Researcher: What is the target?

Modeller: A protein annotated as bacteriocin-protection, YdeI or OmpD-associated, from an unclassified Bacteroidota bacterium. The sequence may be just one domain.

Researcher: Here is the target: MKPTKIRFKALLQRFGSKGEKTGWTYFEVSAAEAQQLNPGVKKSFRVKGKIDATPIKMIALIPMGQGNFIMPVKADLRKLLEKKHGMHVDVELQIDKEEFKLDSDFLSCLEEDPAAKKVFYAMPASHHKYYSKWISEAKTEKTKADRIARCLNGFVKGYTFAEILKNRL

And the starting design, a 69-residue minibinder: DKEEERIRRIARLFMEARQRLEEREEEAGEEDEEEVIDPSFLSDMAALMYAEEPFESIEKSLKELLDLL

Backbone model:
């Protein structure tokens, strides 16, 4: 069975009424649309496609209850779209089944630190992926190395994900 | 049903955590810029958690994050 591709027009919405300029942008994916796209699912899943003429991939839909979802619209994407809340976009989506790969530099460093490696691999798979994603998103090699070091040290010290992100080592 | 109530609670936690990160990013000029968590990362992190963890674990993790924000 081929993946279902859906098309709809969505309203860009803002969350956060205080100051308005500090709010963030999203649009709704209705229960009817989500049912067509991924029948019966209640948990987050990833999609690909396009918004207006801009391609997207590996974007997660966030469940809001009653079968409804939202798609957060990142600042970079908003800039490419040249649109803001209150405006409409044309949306085309299908399920994105691309596999998540862990960062190779991170894995190499873990192999050289048995204590950190043991703690890391005892974690749920989602934890493996979001630490790796955070590391991979570094824009410079210096920042990437810093994030790897913070993870390895934090694992050994028993820090939570949130503690590692806030650099409370 | 209890699962639907948990999904709605998790959604509220996510929306608030994202908003708090947006507020901290706006304040970055008073703190080390390298220490600021990109608010868009929360969306990516939550999506990975939603896809692979029980809803109970997701709720706990978001509450812990909010306590630090």
């Amino acid at each position: 069975m081929k993946p279902t591709k859906i098309r709809f027009k969505a309203l860009l919405q803002r969350f956060g009424s205080k100051g308005e300029k500090t709010g963030w942008t999203y649009f709704e994916v209705s229960a009817a649309e989500a049912q067509q796209l991924n029948p019966g699912v209640k948990k987050s899943f990833r999609v690909k496609g396009k918004i207006d003429a801009t391609p997207i991939k590996m974007i997660a839909l966030i469940p809001m209850g009653q079968g409804n979802f939202i798609m957060p619209v990142k600042a970079d994407l908003r800039k490419l779209l040249e649109k803001k809340h209150g405006m409409h976009v044309d949306v085309e989506l299908q399920i994105d089944k691309e596999e998540f790969k862990l960062d190779s530099d991170f894995l190499s460093c873990l192999e050289e630190d048995p204590a950190a490696k043991k703690v890391f691999y005892a974690m749920p798979a989602s934890h493996h992926k979001y630490y790796s994603k955070w590391i991979s998103e570094a824009k410079t090699e210096k920042t990437k190395a810093d994030r790897i070091a913070r993870c390895l040290n934090g694992f050994v010290k028993g820090y939570t994900f949130a503690e590692i992100l806030k650099n409370r080592l | 049903d209890k699962e639907e109530e948990r999904i709605r609670r998790i959604a509220r936690l996510f929306m608030e955590a994202r908003q708090r990160l947006e507020e901290r990013e706006e304040e970055a000029g008073e703190e080390d810029e390298e220490e600021v968590i990109d608010p868009s990362f929360l969306s990516d992190m939550a999506a990975l958690m939603y896809a692979e963890e029980p809803f109970e674990s997701i709720e706990k993790s978001l509450k812990e994050l909010l306590d630090l924000l």

Where is the site?

Modeller: The binder's first helix lies against target strands carrying Phe15, Trp24, Ile62 and Met64. Its third meets a helical region around target Tyr130, Trp134 and Phe161. All structures and outcomes here come from prediction, not from measurement. Each trial mutates the parent, meaning the best binder so far.

Researcher: What does Ala11Val+Phe14Tyr+Phe55Val do?

Modeller: The modelled interface deteriorates sharply, leaving no reliable pose. In the parent, binder Ala11 rests against target Met64, Phe14 against target Trp24 and Ile62, and Phe55 against target Lys43. Added bulk or a hydroxyl may fit poorly on the greasy strands, but no mutation is isolated.

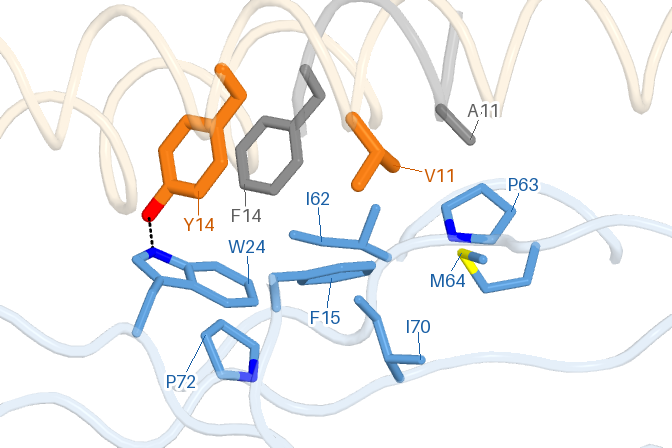
Phe14Tyr and Ala11Val by target Trp24, Ile62 and Met64, with old side chains gray, new ones orange and target residues blue. Dashes in these pictures mark polar contacts in a single prediction; the discussion ignores those that don't recur across predictions.

Researcher: And Ala47Thr, in the third helix?

Modeller: Predicted affinity is about the same. Alanine only grazes the target, while threonine hydrogen-bonds to target Ser44 and meets Phe45, Arg46 and Ala60. The extra contacts bring no evident benefit, so the parent stays.

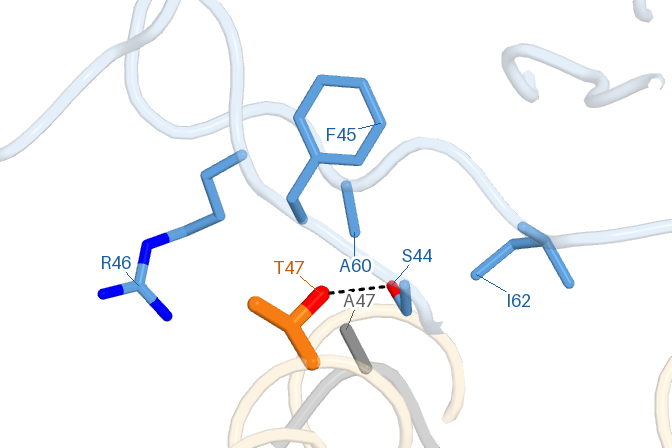
Ala47Thr with target Ser44, Phe45, Arg46 and Ala60.

Researcher: How about Ala11Phe+Met45Tyr+Tyr50Thr?

Modeller: That is predicted to weaken binding, and the binder's placement becomes uncertain. Rings replace Ala11, beside target Met64, and Met45, beside target Tyr130 and Phe161. Meanwhile the binder gives up the ring lying against target Ser44 and Pro63. Either crowding or lost packing could be responsible.

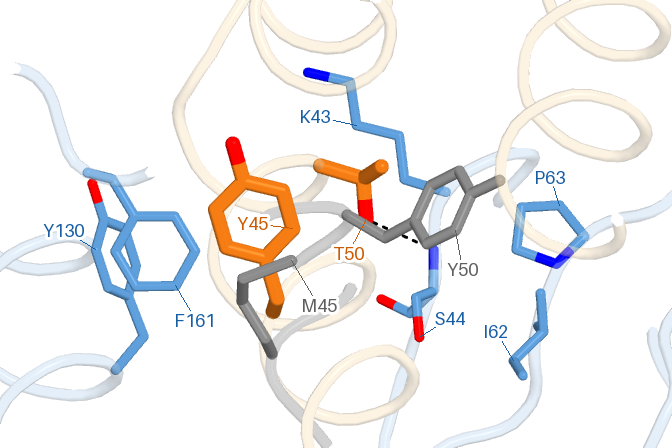
Tyr50Thr and Met45Tyr near target Ser44, Pro63, Tyr130 and Phe161.

Researcher: What comes of Glu26Asp+Phe41Met+Phe55Leu+Leu68Ala?

Modeller: The modelled interface holds level, and the parent is kept. Binder Met41 reaches the same target residues as phenylalanine, including Tyr130, Trp134 and Phe161. The smaller binder residues at 26, 55 and 68 largely withdraw from target Thr22, Lys43 and Lys166 respectively, suggesting those contacts matter little here.

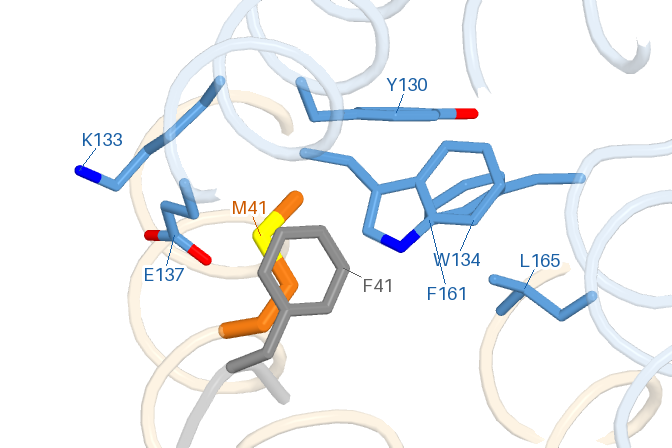
Phe41Met among target Tyr130, Lys133, Trp134, Glu137 and Phe161.

Researcher: What about Glu52Asp?

Modeller: Predicted affinity hardly moves. The shorter acid, at the end of the third helix, stays against target Ser126 and adds a salt bridge to Lys129. Exposed ion pairs often gain little over contact with water, which may be why. The parent is unchanged.

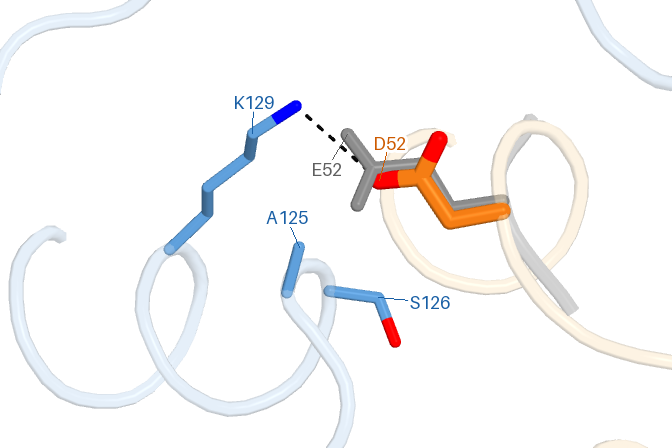
Glu52Asp beside target Ala125, Ser126 and Lys129.

Researcher: And Ser43Val, in the same helix?

Modeller: The modelled interface deteriorates. Serine just brushes target Ile62 and Pro72, whereas valine presses against target Trp24 and Pro72, and binder Met15 loses target Tyr26. The branched side chain may nudge the first helix out of place.

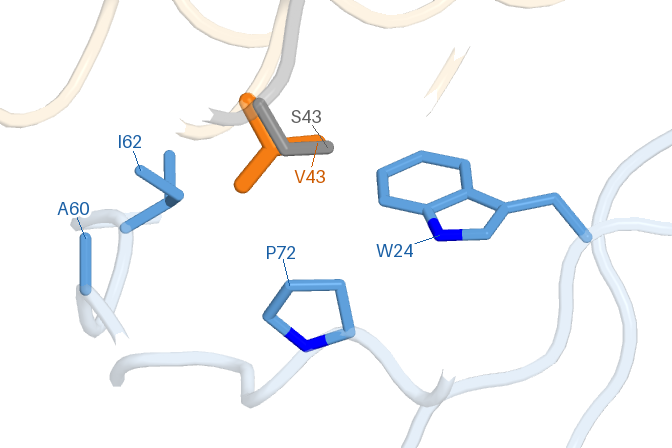
Ser43Val with target Trp24, Ile62 and Pro72.

Researcher: What does Glu4Met do, near the binder's N-terminus?

Modeller: Predicted affinity is far lower, and no dependable pose emerges. The glutamate hydrogen-bonds to the backbone of target Gln66, which methionine cannot do in the same way. That may anchor the first helix, though the loss is large for such a contact.

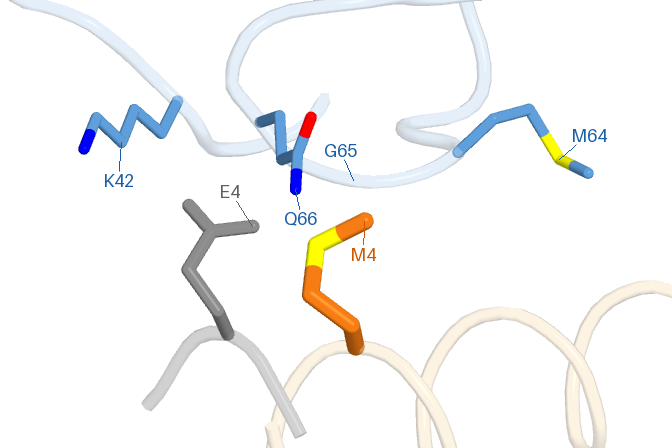
Glu4Met near target Lys42, Gly65 and Gln66.

Researcher: And Phe41Tyr?

Modeller: Predicted binding is essentially unchanged, so phenylalanine stays. Tyrosine keeps the contacts with target Trp134 and Phe161 and hydrogen-bonds to the backbone of target Tyr130. The pocket seems to accept a hydroxyl without rewarding it.

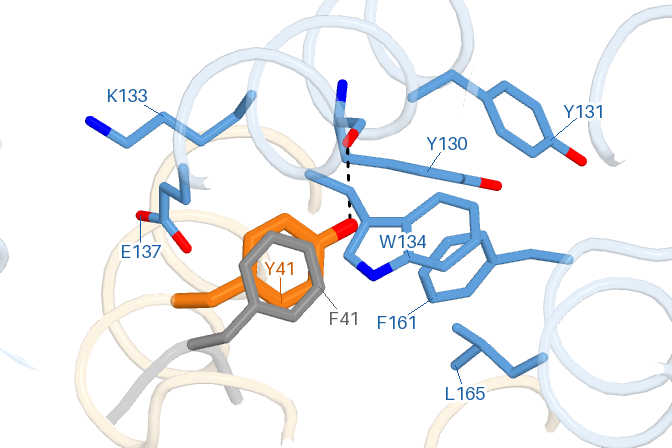
Phe41Tyr with target Tyr130, Trp134 and Phe161.

Researcher: What happens with Arg8Gln+Glu34Asp+Leu48Met+Glu52Asp?

Modeller: The modelled interface improves, making this the new parent. In the second helix, binder Glu34 sits near target Asp146, a like charge. Asp34 instead hydrogen-bonds to target Thr143 and the backbone of Lys139 and Thr140, a setting suited to a short carboxylate. Binder Met48 adds contact with target Ser126, Asp52 bonds to that serine's backbone, and Gln8 remains peripheral. Asp34 is a plausible contributor, but is not isolated.

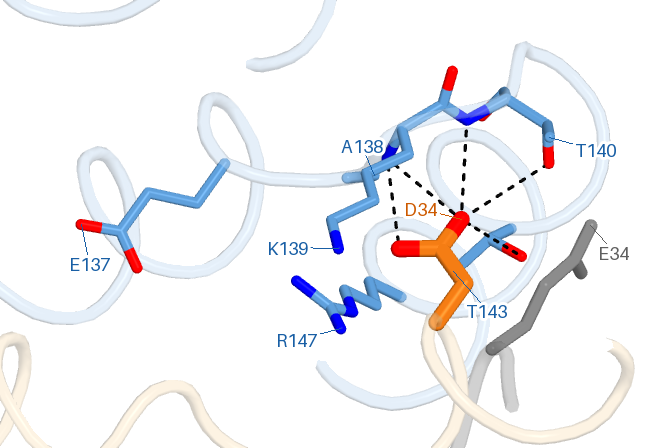
Glu34Asp with target Lys139, Thr140, Thr143 and Arg147, the old binder laid onto the new pose.

Researcher: From there, Ala11Val+Glu16Leu+Asp34Tyr?

Modeller: This is predicted to weaken binding greatly. Binder Tyr34 keeps none of aspartate's hydrogen bonds and finds no lasting partner. Val11 still meets target Met64, while binder position 16 has little contact either way. Losing the polar network is the likeliest cause.

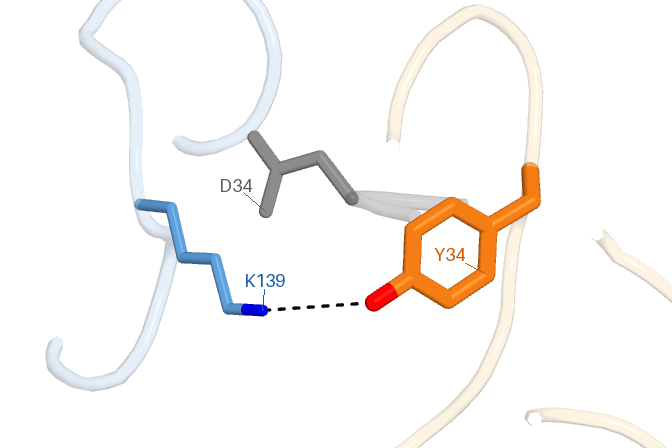
Asp34Tyr near target Lys139, the old binder laid onto the new pose.

Researcher: How does Phe14Leu+Glu22Lys+Asp34Gln+Phe41Leu fare?

Modeller: Predicted affinity is much lower. Binder Gln34, longer and neutral, loses the network and only skims the target around Thr143. Binder Leu41 retains target Lys133 and Trp134 but lets go of Tyr130 and Phe161. Binder Leu14 keeps target Ile62, and residue 22 shifts from target Trp24 to Thr22. Several losses may be adding up.

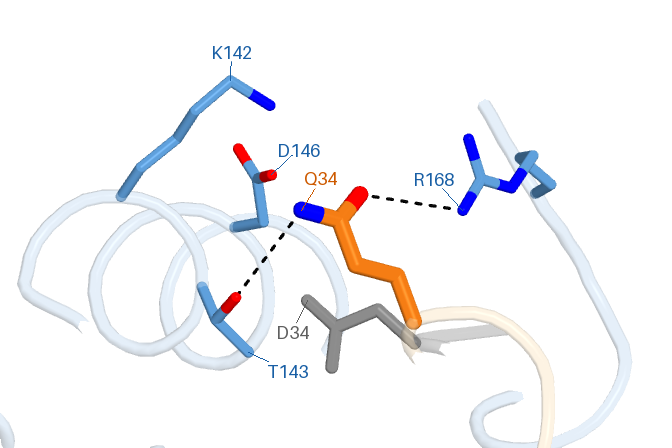
Asp34Gln near target Lys142, Thr143 and Asp146, the old binder laid onto the new pose.

Researcher: And Val36Ile+Phe41Leu+Ala47Val+Glu53Arg?

Modeller: The modelled interface deteriorates badly. In the binder's last loop, Arg53 forfeits glutamate's hydrogen bonds to target Ser126 and His127, and Leu41 misses target Tyr130. Binder Ile36 gains a backbone bond to target Arg147 and Val47 fills space by target Arg46, apparently without compensating.

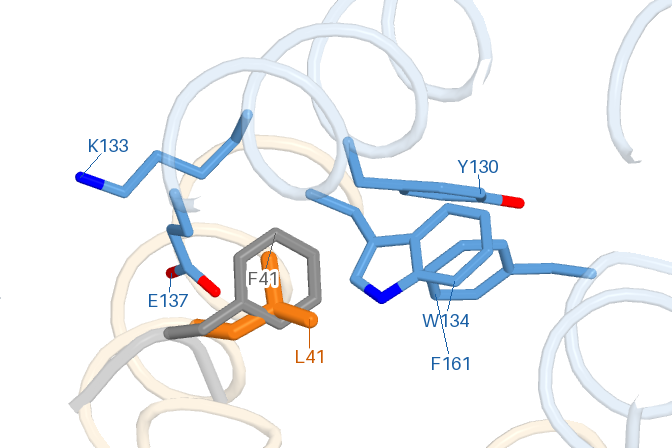
Phe41Leu with target Tyr130, Trp134 and Phe161.

Researcher: What about Gln19Asp, in the first helix?

Modeller: It is predicted to strengthen binding, and is carried forward. Both side chains touch target Phe15 and Trp24, but aspartate trades a hydrogen bond to the backbone of target Thr22 for bonds to Ser17. Binder Met15 also gains a backbone bond to target Trp24, so the shorter residue may seat the helix better.

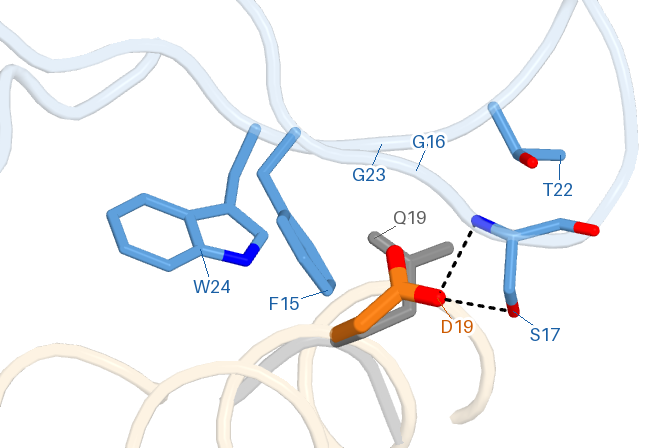
Gln19Asp with target Phe15, Ser17, Thr22 and Trp24.

Researcher: What follows from Met15Ile+Ile37Leu+Met49Leu?

Modeller: Predicted affinity ends up far lower. Binder Met15 stretches across target Phe15, Trp24, Tyr26, Met64 and Ile70, whereas the shorter, branched isoleucine misses Tyr26 and Ile70. Binder Leu37 loosens its hold on target Leu165, and Leu49 keeps target Tyr130. Side-chain shape seems to matter even among hydrophobic residues.

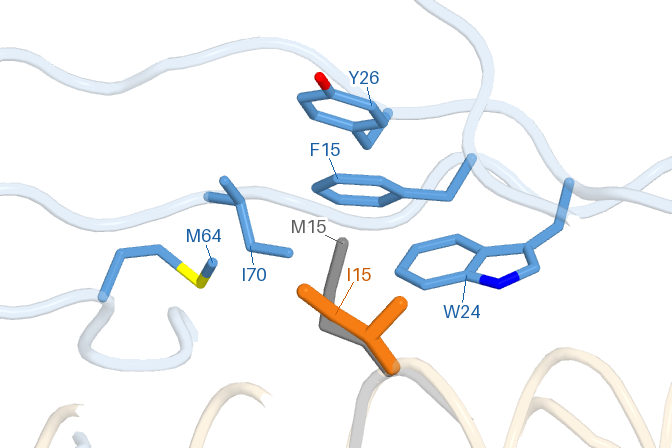
Met15Ile among target Phe15, Trp24, Tyr26, Met64 and Ile70.

Researcher: And Arg18Tyr+Asp19His+Ser43Thr?

Modeller: There the modelled interface deteriorates steeply. Binder His19 loses the bonds to target Ser17. Thr43 pushes against target Pro72, as valine does, again suggesting little room for branching. Binder Tyr18 meets target Trp24 and Pro72, just as arginine does.

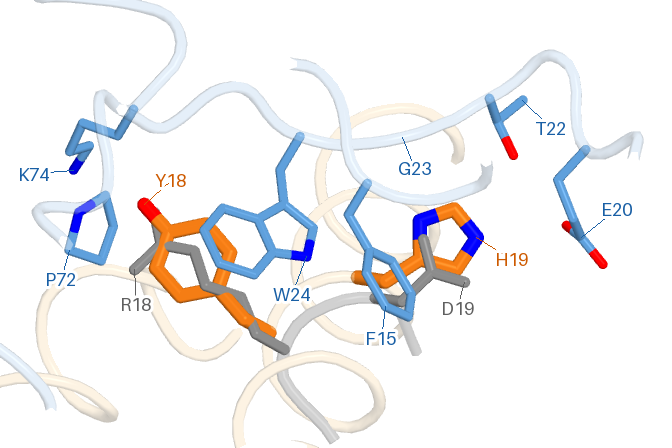
Asp19His and Arg18Tyr near target Phe15, Thr22, Trp24 and Pro72.

Researcher: What does Arg18Tyr+Ala47Asn+Ala51Glu give?

Modeller: Higher predicted affinity, and a new parent. Where the alanines offer little, binder Asn47 hydrogen-bonds to target Ser44 and Arg46, and Glu51 forms salt bridges with target Arg46 and Lys129. Polar and acidic groups plausibly suit this basic patch. Binder Tyr18 again lies against target Trp24 and Pro72, so the previous trial's loss more likely comes from its companions.

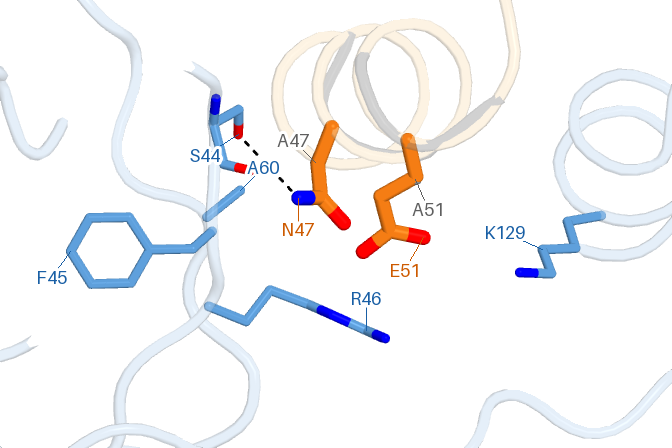
Ala47Asn and Ala51Glu with target Ser44, Arg46 and Lys129.

Researcher: How about Glu23Lys+Glu25Tyr+Glu33Lys?

Modeller: The modelled interface improves, and these mutations join the parent. Binder Lys23 gains contact with target Thr22, Tyr25 grazes target Lys139, and Lys33 touches that lysine as glutamate does. Binder Asp34 gains a salt bridge to target Arg147, while Asp19 loses its bond to the backbone of target Ser17. These modest shifts do not clearly explain the gain.

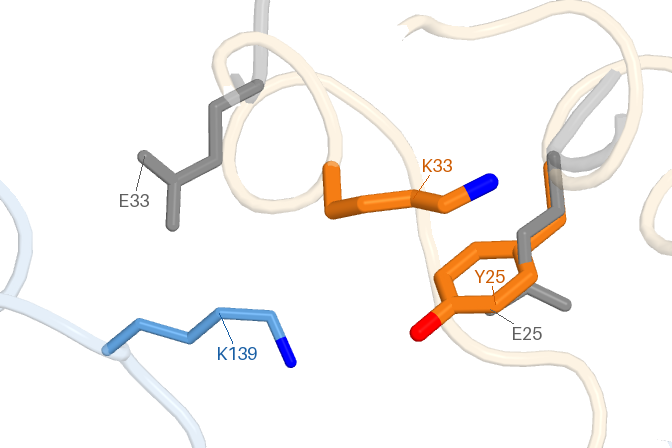
Glu33Lys and Glu25Tyr near target Lys139, the old binder laid onto the new pose.

Researcher: And Glu4Pro+Ala46Tyr+Asp52Glu?

Modeller: That is predicted to weaken binding. Binder Pro4 loses the bond to the backbone of target Gln66, and Tyr46 adds bulk against target Ile62. Binder Glu52 swaps contact with target Ser126 for a salt bridge to Lys129. Since the two acids score alike at 52 in an earlier trial, the other mutations are likelier causes.

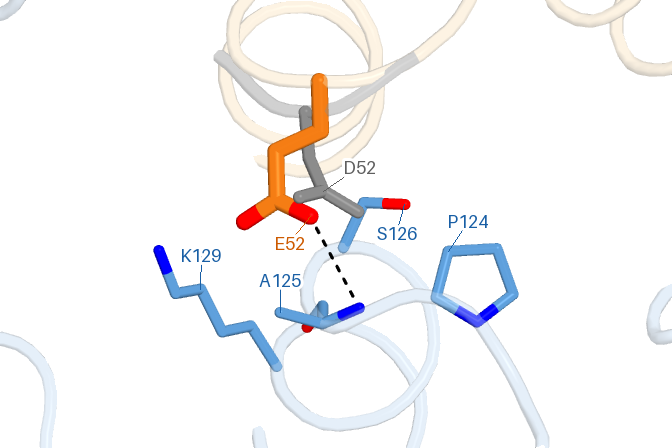
Asp52Glu with target Ala125, Ser126 and Lys129.

Researcher: What about Ala11Met+Asp34Asn+Met48Asp+Glu53Leu?

Modeller: Predicted affinity is drastically lower, with no trustworthy pose. The binder loses Asp34's charge beside target Arg147 and Glu53's hydrogen-bonding group by target Ser126 and His127. An acid replaces Met48 against target Phe100 and Tyr130, and position 11 grows beside target Met64. Any of these could contribute.

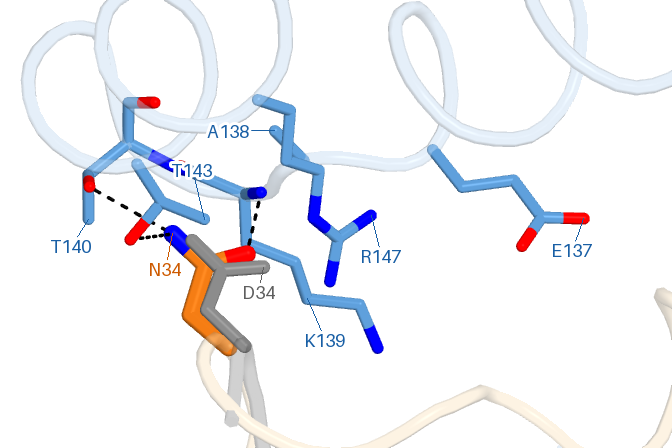
Asp34Asn near target Lys139, Thr140, Thr143 and Arg147.

Researcher: Which design is best overall?

Modeller: The parent formed by Glu23Lys+Glu25Tyr+Glu33Lys, which also carries Arg8Gln+Glu34Asp+Leu48Met+Glu52Asp, Gln19Asp and Arg18Tyr+Ala47Asn+Ala51Glu. Its interface is confidently modelled, and its predicted affinity is far higher than the starting design's.

Its sequence is: DKEEERIQRIARLFMEAYDRLEKRYEEAGEEDKDEVIDPSFLSDMANMMYEDEPFESIEKSLKELLDLL

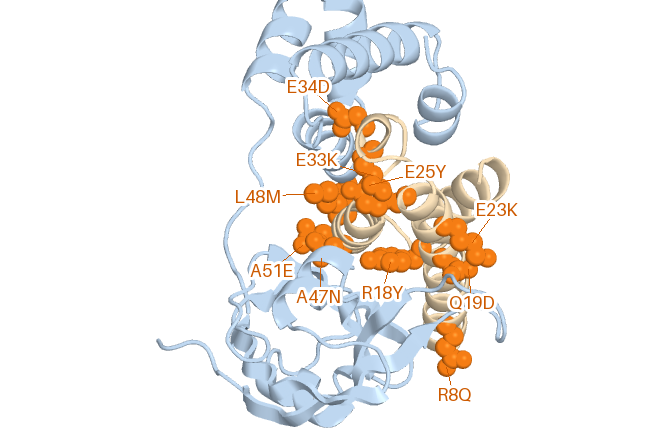
The final complex, with the target pale blue, the binder pale orange and side chains that differ from the start as orange spheres.

Researcher: So what does this target want from a binder?

Modeller: The predictions favor two hydrophobic contact areas edged by polar anchors. On the target's strands, binder Met15 supplies a long, flexible side chain, with Phe14 and Tyr18 alongside. Against the target's helices, binder position 41 takes phenylalanine or tyrosine, and methionine appears tolerated, with Met45 and Met48 covering target Tyr130.

Around these, the predictions favor acids on the binder: Glu4 by target Gln66, Asp19 by target Ser17, Asp34 by target Thr140 and Arg147, and Glu53 by target Ser126 and His127. Binder Asn47 and Glu51 together appear to suit target Arg46 and Lys129.

They disfavor branching at binder position 43 and losing the acid at 4. With less certainty, because the mutations come in groups, they also argue against enlarging Ala11, isoleucine at 15, leucine at 41, and replacing Asp19, Asp34 or Glu53.